Designing a minibinder against an Acidobacteriota ACT domain

The chemical problem at this site was how to grip a surface that is mostly charged. On this ACT domain-containing protein from unclassified Acidobacteriota, the site consists of an exposed strand and a neighboring helix, where arginines and acidic residues surround a few small nonpolar side chains.

Target sequence: MATDLAVTLPDDRPGMLLKALHALSGEGINLEGHAEMEGVVHVLTTDPEAARDALETAGFRVVREQQVVLVQVEDRAGSAASIFRRIADAKVNIRFSYLATRNRLVIAADNLQDLTAALTD

Starting 90-residue minibinder: SNEFDEDEKKYIKPGDKIEIVGIKVKKLNEEGPYIASIRYKVESNPPNDILSKLIKGDSKEELAEKAKEFLEKLGVEEEFEKFKEKLKNQ

Here is the predicted structure of the unmutated complex.
Amino acid sequence: MATDLAVTLPDDRPGMLLKALHALSGEGINLEGHAEMEGVVHVLTTDPEAARDALETAGFRVVREQQVVLVQVEDRAGSAASIFRRIADAKVNIRFSYLATRNRLVIAADNLQDLTAALTD
Amino acid sequence: SNEFDEDEKKYIKPGDKIEIVGIKVKKLNEEGPYIASIRYKVESNPPNDILSKLIKGDSKEELAEKAKEFLEKLGVEEEFEKFKEKLKNQ
């Protein structure tokens, strides 16, 4: 389990991802993954409290904080598809997914317990 | 008016009960401005999901007014006493 922070700027300015990354690096916060989707920046970090504070100080609104599952993916064809096939077979609704460092998938779902069960067998 | 913004409408359904789970207040500089973060859970959302509102004011009074309006909008105006405690420590 890890924490995803979904953040936005009120002004919807160009360069929103860069500004978020600058705010985090300025406080020495290590990112394990990020994505920008539909005007929302997602950040994955080991220190979500410090990240939230840095981002809010920089003017970001933390729209949503949610627990996500990290899944190690082998670096070969079909590895990611196999993971998502298991999730689909379990009838779990995925909110979003993105890549983290070290070939990990970040997966958010409406039912985190069912997601975890589908992936751990 | 006390209408929810676009992000609030996405996650808050009519009649949802709200639980405040965190309040932080920060003075950005010696002369202000102030920001406040109000973190909350929504009944119809998954239990681990937390939403938040960022509020900015040039003074403690402005911040408190905005916080009170937001908490009233959420139907949890009694939580304003907790907000005032956090603000006092700034």
């Amino acid at each position: 389990m890890a924490t995803d922070l979904a953040v936005t700027l009120p002004d919807d300015r160009p360069g929103m991802l860069l500004k978020a990354l600058h705010a985090l690096s300025g406080e020495g916060i290590n990112l394990e993954g990020h994505a920008e989707m539909e005007g929302v920046v997602h950040v994955l970090t080991t220190d979500p409290e410090a990240a939230r504070d840095a981002l809010e100080t920089a003017g970001f609104r933390v729209v949503r904080e949610q627990q996500v599952v990290l899944v190690q993916v082998e670096d070969r064809a079909g590895s990611a598809a196999s993971i998502f096939r298991r999730i689909a077979d379990a009838k779990v609704n995925i909110r979003f997914s993105y890549l983290a460092t070290r070939n990990r998938l970040v997966i958010a779902a409406d039912n985190l317990q069912d997601l975890t069960a589908a992936l751990t067998d | 008016s006390n209408e929810f913004d676009e992000d609030e409408k996405k996650y808050i359904k009519p009649g949802d009960k709200i639980e405040i789970v965190g309040i932080k207040v920060k003075k950005l500089n010696e002369e202000g401005p102030y920001i406040a973060s109000i973190r909350y859970k929504v009944e119809s959302n998954p239990p681990n999901d937390i939403l938040s509102k960022l509020i900015k004011g040039d003074s403690k009074e402005e911040l408190a007014e905005k916080a009170k309006e937001f908490l009233e909008k959420l139907g949890v105006e009694e939580e304003f006493e907790k907000f005032k405690e956090k603000l006092k420590n700034q």

All structures and outcomes described here came from computational prediction, and binding was never measured. Each variant was compared with the template, meaning the best design up to that point.

In the starting design, the binder's third strand ran along the target's Arg61 to Glu65. Its first helix and the preceding loop faced Arg61, Val63 and Arg64, while its other strands reached the target helix bearing Arg52, Asp53, Glu56 and Thr57.

The first variant, S52G, changed a third-strand serine that hydrogen-bonded to the target's Arg61 and to the backbone of Val62. It was predicted to bind far more tightly and became the template. Gly52 kept the Arg61 bond and paired backbone to backbone with Val62 and Val63. Removing the side chain probably let the two strands close together.

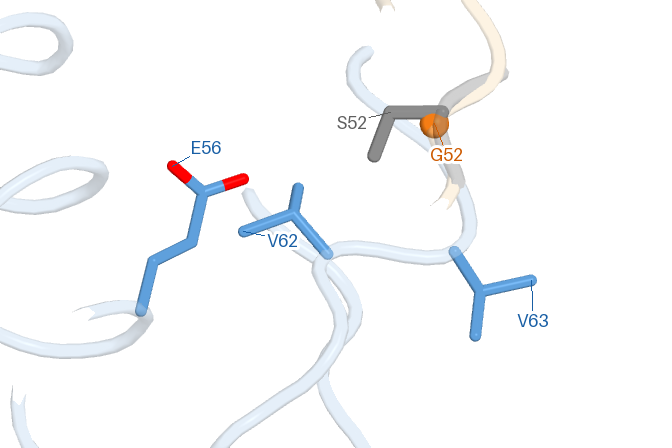
S52G near target Glu56, Val62 and Val63, with the old side chain in gray, the new in orange and target residues in blue. The close-ups each come from a single predicted structure, whose polar contacts are dashed; a bond that most other predictions lack is treated as absent in the text.

L28M/R39Y replaced a loop leucine that grazed the target's Thr57 and a second-strand arginine that formed a salt bridge with Glu65 while lying against the like-charged Arg52. Predicted affinity was much lower. The model could not place the binder reliably. Losing the salt bridge may have outweighed any relief from repulsion, although neither replacement was tested alone.

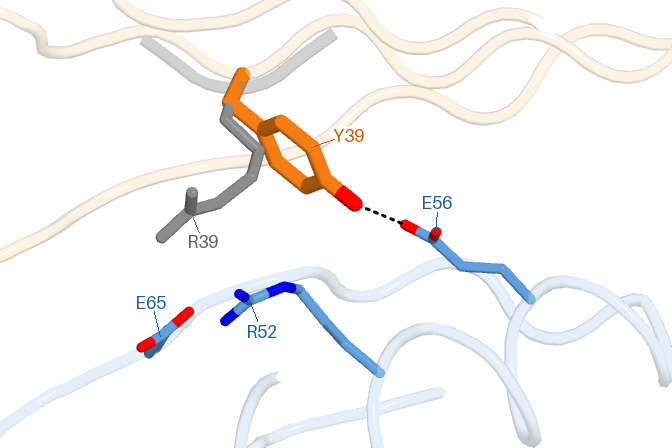
R39Y with target Arg52, Glu56 and Glu65.

D5E/D7A altered two binder aspartates that both paired with the target's Arg61: Asp5 in the opening loop, and Asp7, which also touched Val63, in the first helix. The calculation strongly disfavored it. Glu5 found no stable partner, Ala7 only brushed Arg61 and Val63, and Gly52 lost its bond to Val62. Alanine was probably too small to cover this patch.

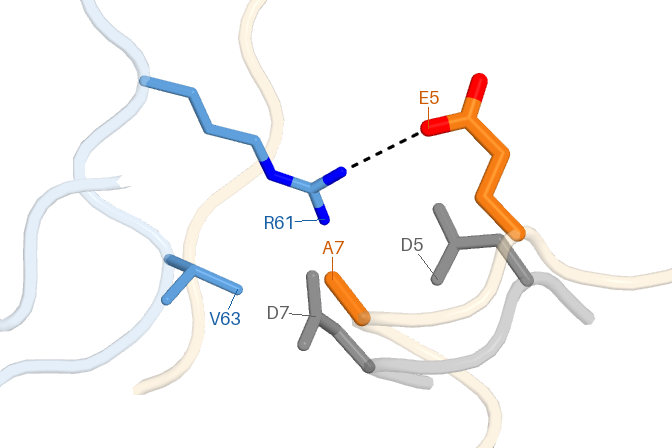
D7A and D5E with target Arg61 and Val63.

In E8R/L28N, the residues exchanged were the first helix's Glu8, another salt-bridge partner of the target's Arg61, and Leu28 at the edge of Thr57. Binding was predicted to be far weaker, and no dependable arrangement emerged. Setting arginine against arginine was a plausible cause, with the share of Asn28 unknown.

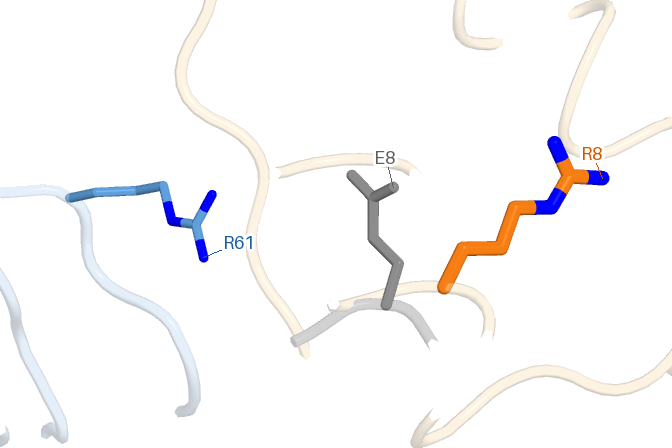
E8R beside target Arg61.

K26H/L54I changed a first-strand lysine hydrogen-bonded to the target's Thr57 and a third-strand leucine nestled among Glu56, Gly59 and Arg61. The pair was predicted to be very harmful, and the binder's position became uncertain. Histidine's shorter reach or isoleucine's branching near the backbone could each have spoiled the fit.

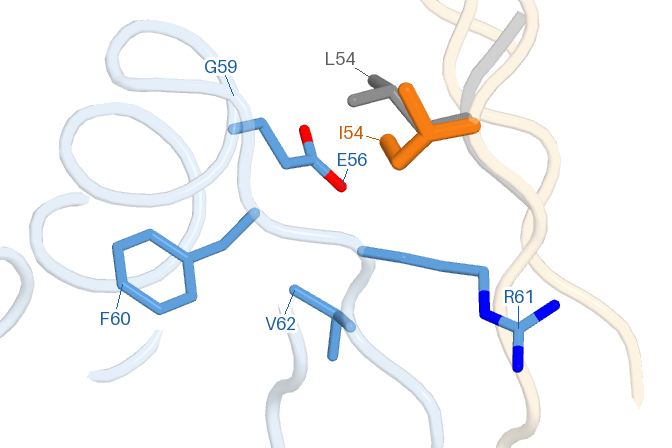
L54I among target Glu56, Gly59, Phe60, Arg61 and Val62.

D5E alone lengthened the loop aspartate that paired with the target's Arg61. Predicted affinity was lower. Glu5 again held no lasting contact, and the binder also lost its contacts from Asp7 to Val63, Glu8 to Arg61 and Lys24 to Glu49. Charge was unchanged, so side-chain length seemed to matter. The larger loss with D5E/D7A suggested that Ala7 had added its own cost.

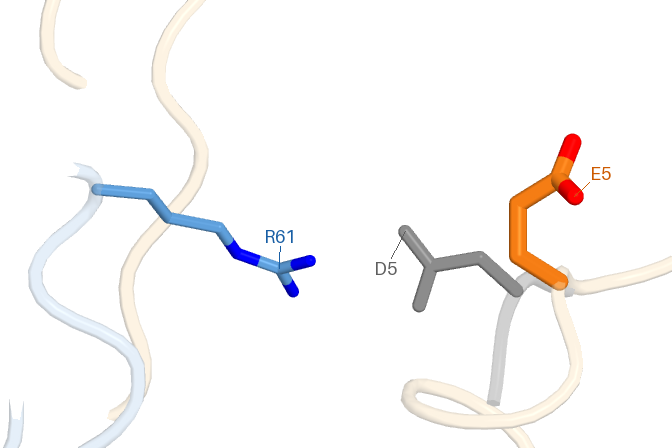
D5E beside target Arg61.

R39L/I50L involved two binder partners of the target's Glu65: Arg39 with its salt bridge, and third-strand Ile50 with a backbone hydrogen bond and side-chain contact. This variant was strongly disfavored by the calculation, which gave no trustworthy complex. Leucine could not supply the charge at position 39, but the pair alone could not show which replacement mattered.

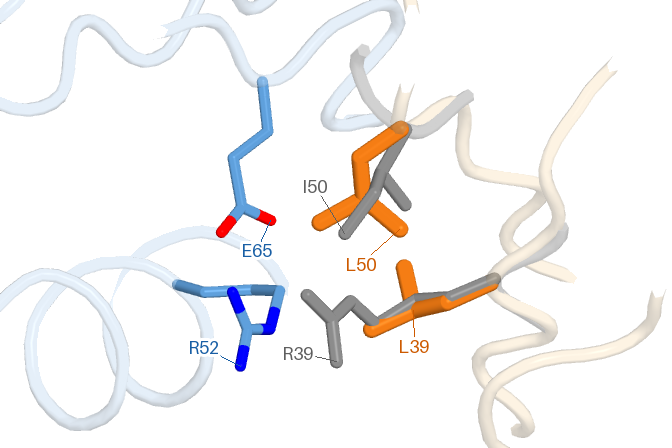
I50L and R39L overlaid on the template's pose, with target Arg52 and Glu65.

D5H/R39L exchanged the binder residues that formed salt bridges with the target's Arg61 and Glu65, respectively. It was predicted to bind much more weakly. The docking was unresolved, perhaps because charge pairing had been removed at two separate places.

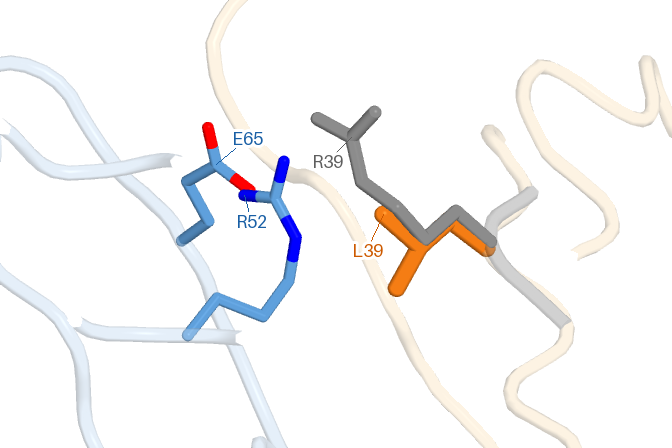
R39L overlaid on the template's pose, with target Arg52 and Glu65.

I50L by itself swapped the isoleucine lying against the target's Glu65 for its isomer. The replacement was predicted to be harmless, but brought no gain and was not retained. Leu50 preserved both the backbone bond and the side-chain contact. This pointed to R39L as the likely source of the loss in R39L/I50L.

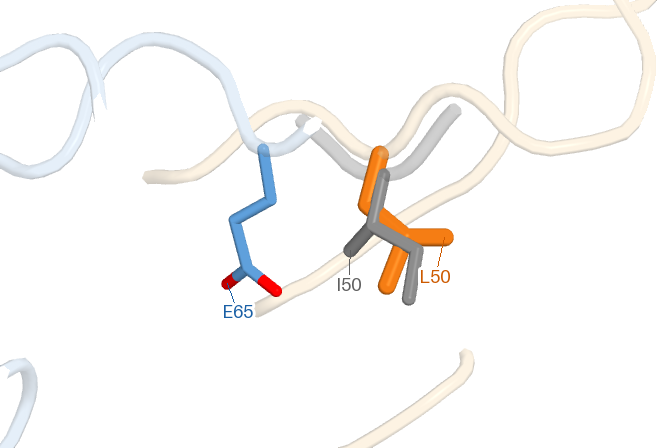
I50L beside target Glu65.

E8L/G52N replaced the glutamate paired with the target's Arg61 and the glycine bonded along Arg61 to Val63. Predicted affinity fell sharply, and the model settled on no clear binding mode. Leucine gave up a salt bridge, while asparagine may have crowded the paired strands; their effects could not be separated.

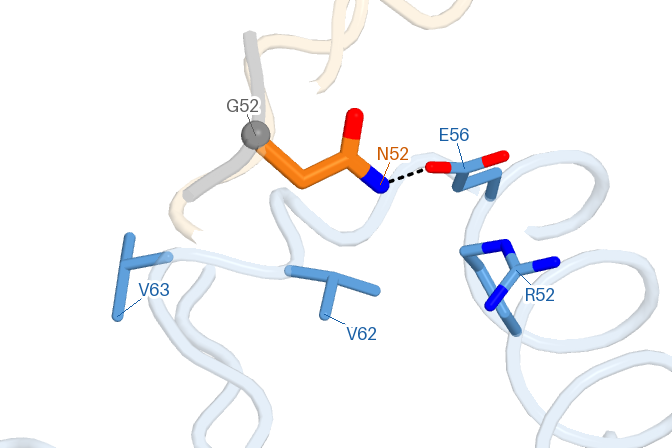
G52N with target Arg52, Glu56, Val62 and Val63.

L54P put proline in place of the leucine resting on the target's Glu56, Gly59 and Arg61. The calculation disfavored it heavily and could not position the binder with confidence. Proline lacks leucine's reach and a backbone NH, so it may have both vacated the contact and distorted the strand.

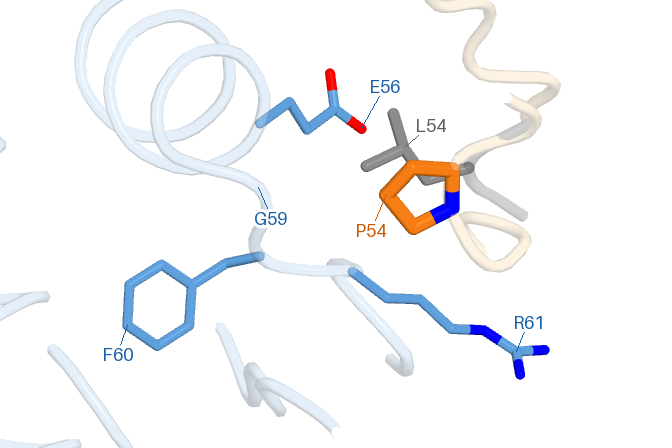
L54P overlaid on the template's pose, with target Glu56, Gly59, Phe60 and Arg61.

L54D offered a carboxylate where that same leucine met Glu56, Gly59 and Arg61. Far weaker binding was predicted, again without a well-defined complex. Despite the nearby arginine, this spot appeared to need nonpolar bulk, and the target's Glu56 may have repelled the aspartate.

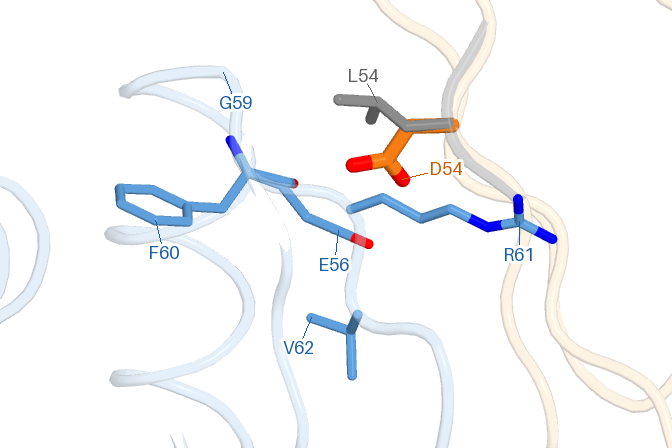
L54D overlaid on the template's pose, with target Glu56, Gly59, Phe60, Arg61 and Val62.

I35H/R39H changed two second-strand residues: Ile35, in light contact with the target's Glu56 and Thr57, and Arg39, paired with Glu65. Predicted affinity was lower. His35 hydrogen-bonded to the backbone of Glu56, and His39 bonded to Glu56 while still touching Arg52. However, the Glu65 salt bridge and Ile50's side-chain contact with Glu65 were gone, and the new bonds apparently did not make up for them.

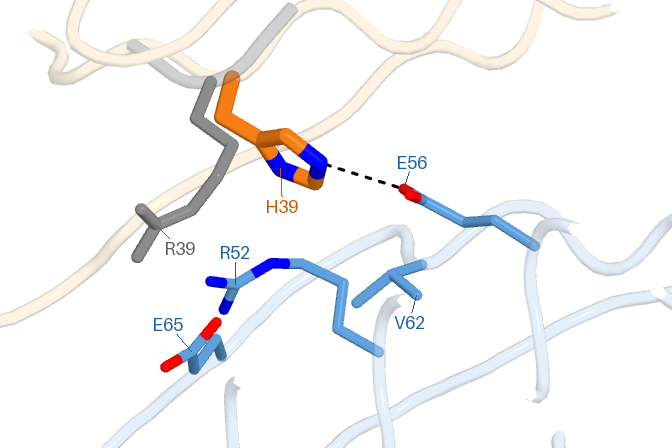
R39H with target Arg52, Glu56, Val62 and Glu65.

K26R/L51Y replaced the lysine bonded to the target's Thr57 and a third-strand leucine lying against Arg64. The calculation favored it, and it became the template. Arg26 kept the Thr57 bond, rested against Asp53 and hydrogen-bonded to that residue's backbone, while Tyr51 stayed on Arg64. The binder's Asn48 gained contact with Gln66 and a bond to the Gln67 backbone, though Gly52 lost its Val62 bond. Arginine's extra hydrogen-bond donors and tyrosine's broad ring could both have contributed.

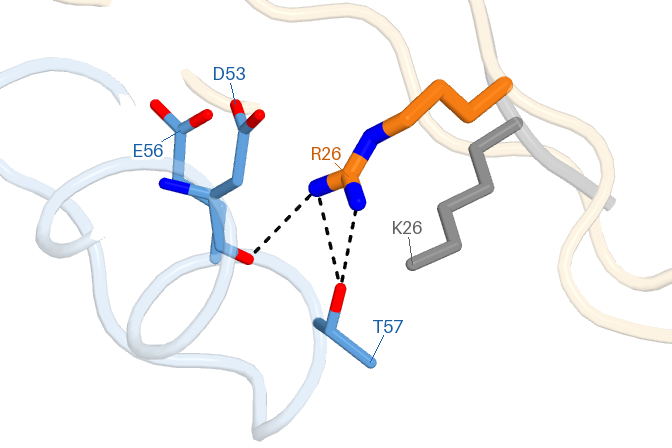
K26R with target Asp53, Glu56 and Thr57.

E8K reversed the charge of the helix glutamate paired with the target's Arg61. It was predicted to be very harmful, leaving the binder without a reliable placement. As a single replacement, it supported the inference from the arginine and leucine variants that position 8 needed an acid opposite Arg61.

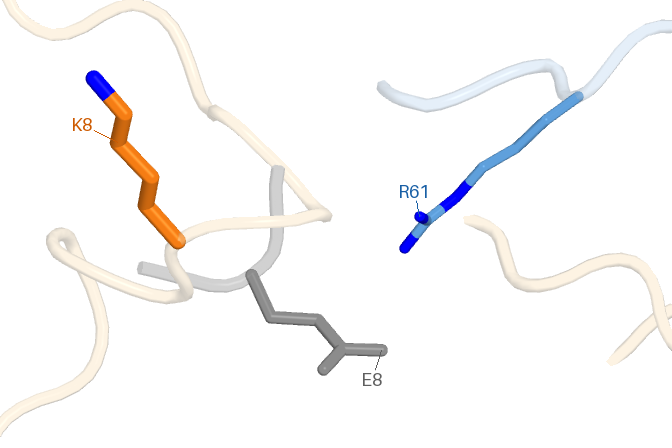
E8K overlaid on the template's pose, with target Arg61.

D7F/D49E altered Asp7, which touched the target's Thr8, Arg61 and Val63, and the loop residue Asp49, which formed salt bridges with Arg64 and Arg95. Predicted affinity was higher, and both replacements entered the template. Phe7 gave up the salt bridge but spread across Thr8, Val40, Arg61 and Val63. Glu49 kept the Arg95 bridge and lay against Arg64 and Gln66, although it approached the like-charged Asp110. Gly52 regained its Val62 bond, while Asn48 lost some contact with Gln67. Covering the valines with a ring was a plausible benefit, consistent with the alanine result, but Glu49 may have shared the credit.

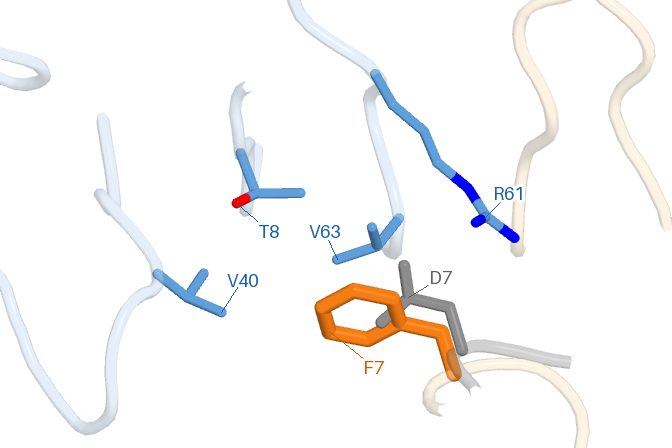
D7F with target Thr8, Val40, Arg61 and Val63.

K24Q neutralized a first-strand lysine that by then formed a salt bridge with the target's Asp53. Predicted affinity was essentially unchanged, so the template stood. Gln24 hydrogen-bonded to the same aspartate, suggesting that a neutral polar contact sufficed there.

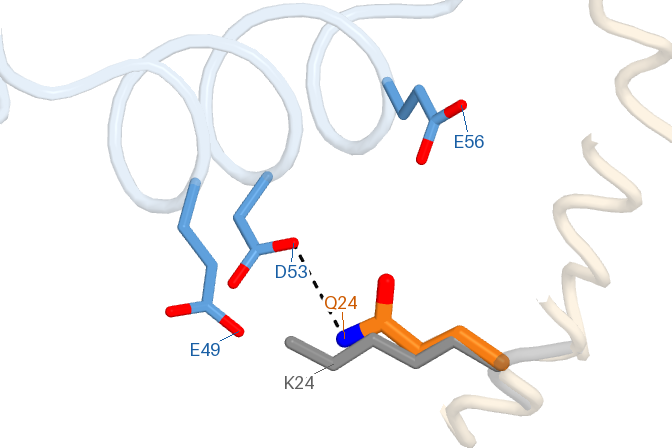
K24Q with target Glu49, Asp53 and Glu56.

D5Y/I35N replaced the aspartate paired with the target's Arg61 and the isoleucine resting on Glu56. The variant was predicted to bind more weakly. Tyr5 had no persistent contact, while Asn35 bonded to the Glu56 backbone. Arg26 gained a salt bridge to Glu56 and closer contact with the target helix, but Phe7 left Val40 and Arg61, and the binder's Tyr11 no longer lay against Arg64. Losing Asp5 may have loosened the first helix, as it seemed to with D5E.

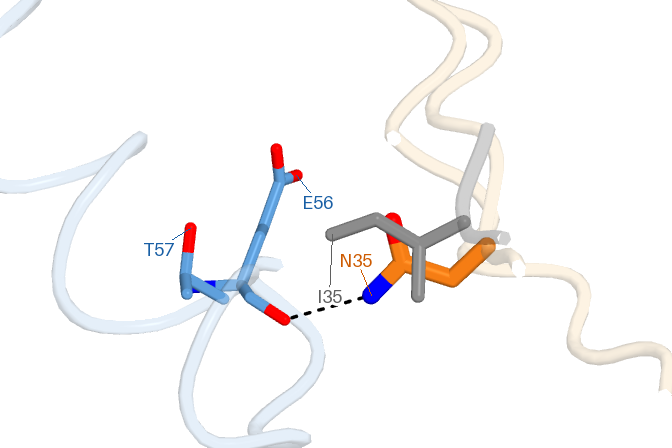
I35N with target Glu56 and Thr57.

The best design overall combined D7F/K26R/D49E/L51Y/S52G. It was predicted to bind far more tightly than the starting design, with a confidently modelled interface.

Final sequence: SNEFDEFEKKYIKPGDKIEIVGIKVRKLNEEGPYIASIRYKVESNPPNEIYGKLIKGDSKEELAEKAKEFLEKLGVEEEFEKFKEKLKNQ

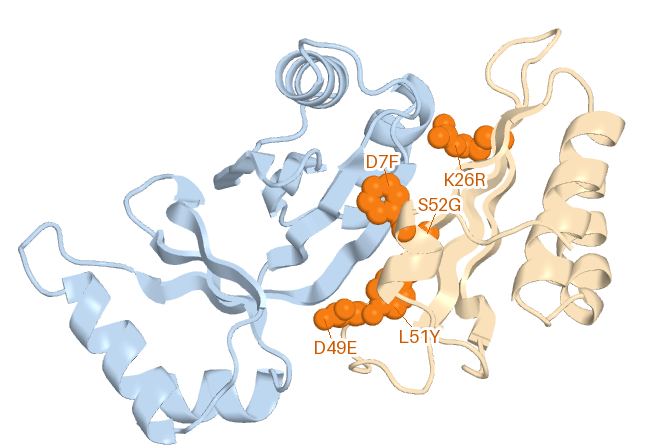
The final complex, with the target in pale blue, the binder in pale orange and side chains that differ from the start as orange spheres.

Overall, the predictions favored a binder strand paired closely with the target's Arg61 to Glu65, with glycine at binder position 52 and leucine at 54. They favored a short aspartate at 5 and a glutamate at 8 facing Arg61, and an arginine at 39 reaching Glu65. Phe7 over the target's valines, Glu49 near Arg95, Arg26 against the target helix and Tyr51 on Arg64 were also favored, though only as the pairs D7F/D49E and K26R/L51Y. Binder position 50 tolerated leucine, and 24 tolerated glutamine. The calculations argued against a positive charge at 8, a longer acid at 5, and proline or aspartate at 54. They also disfavored every variant that removed Arg39 or made Ile35 polar, although each of those carried another replacement.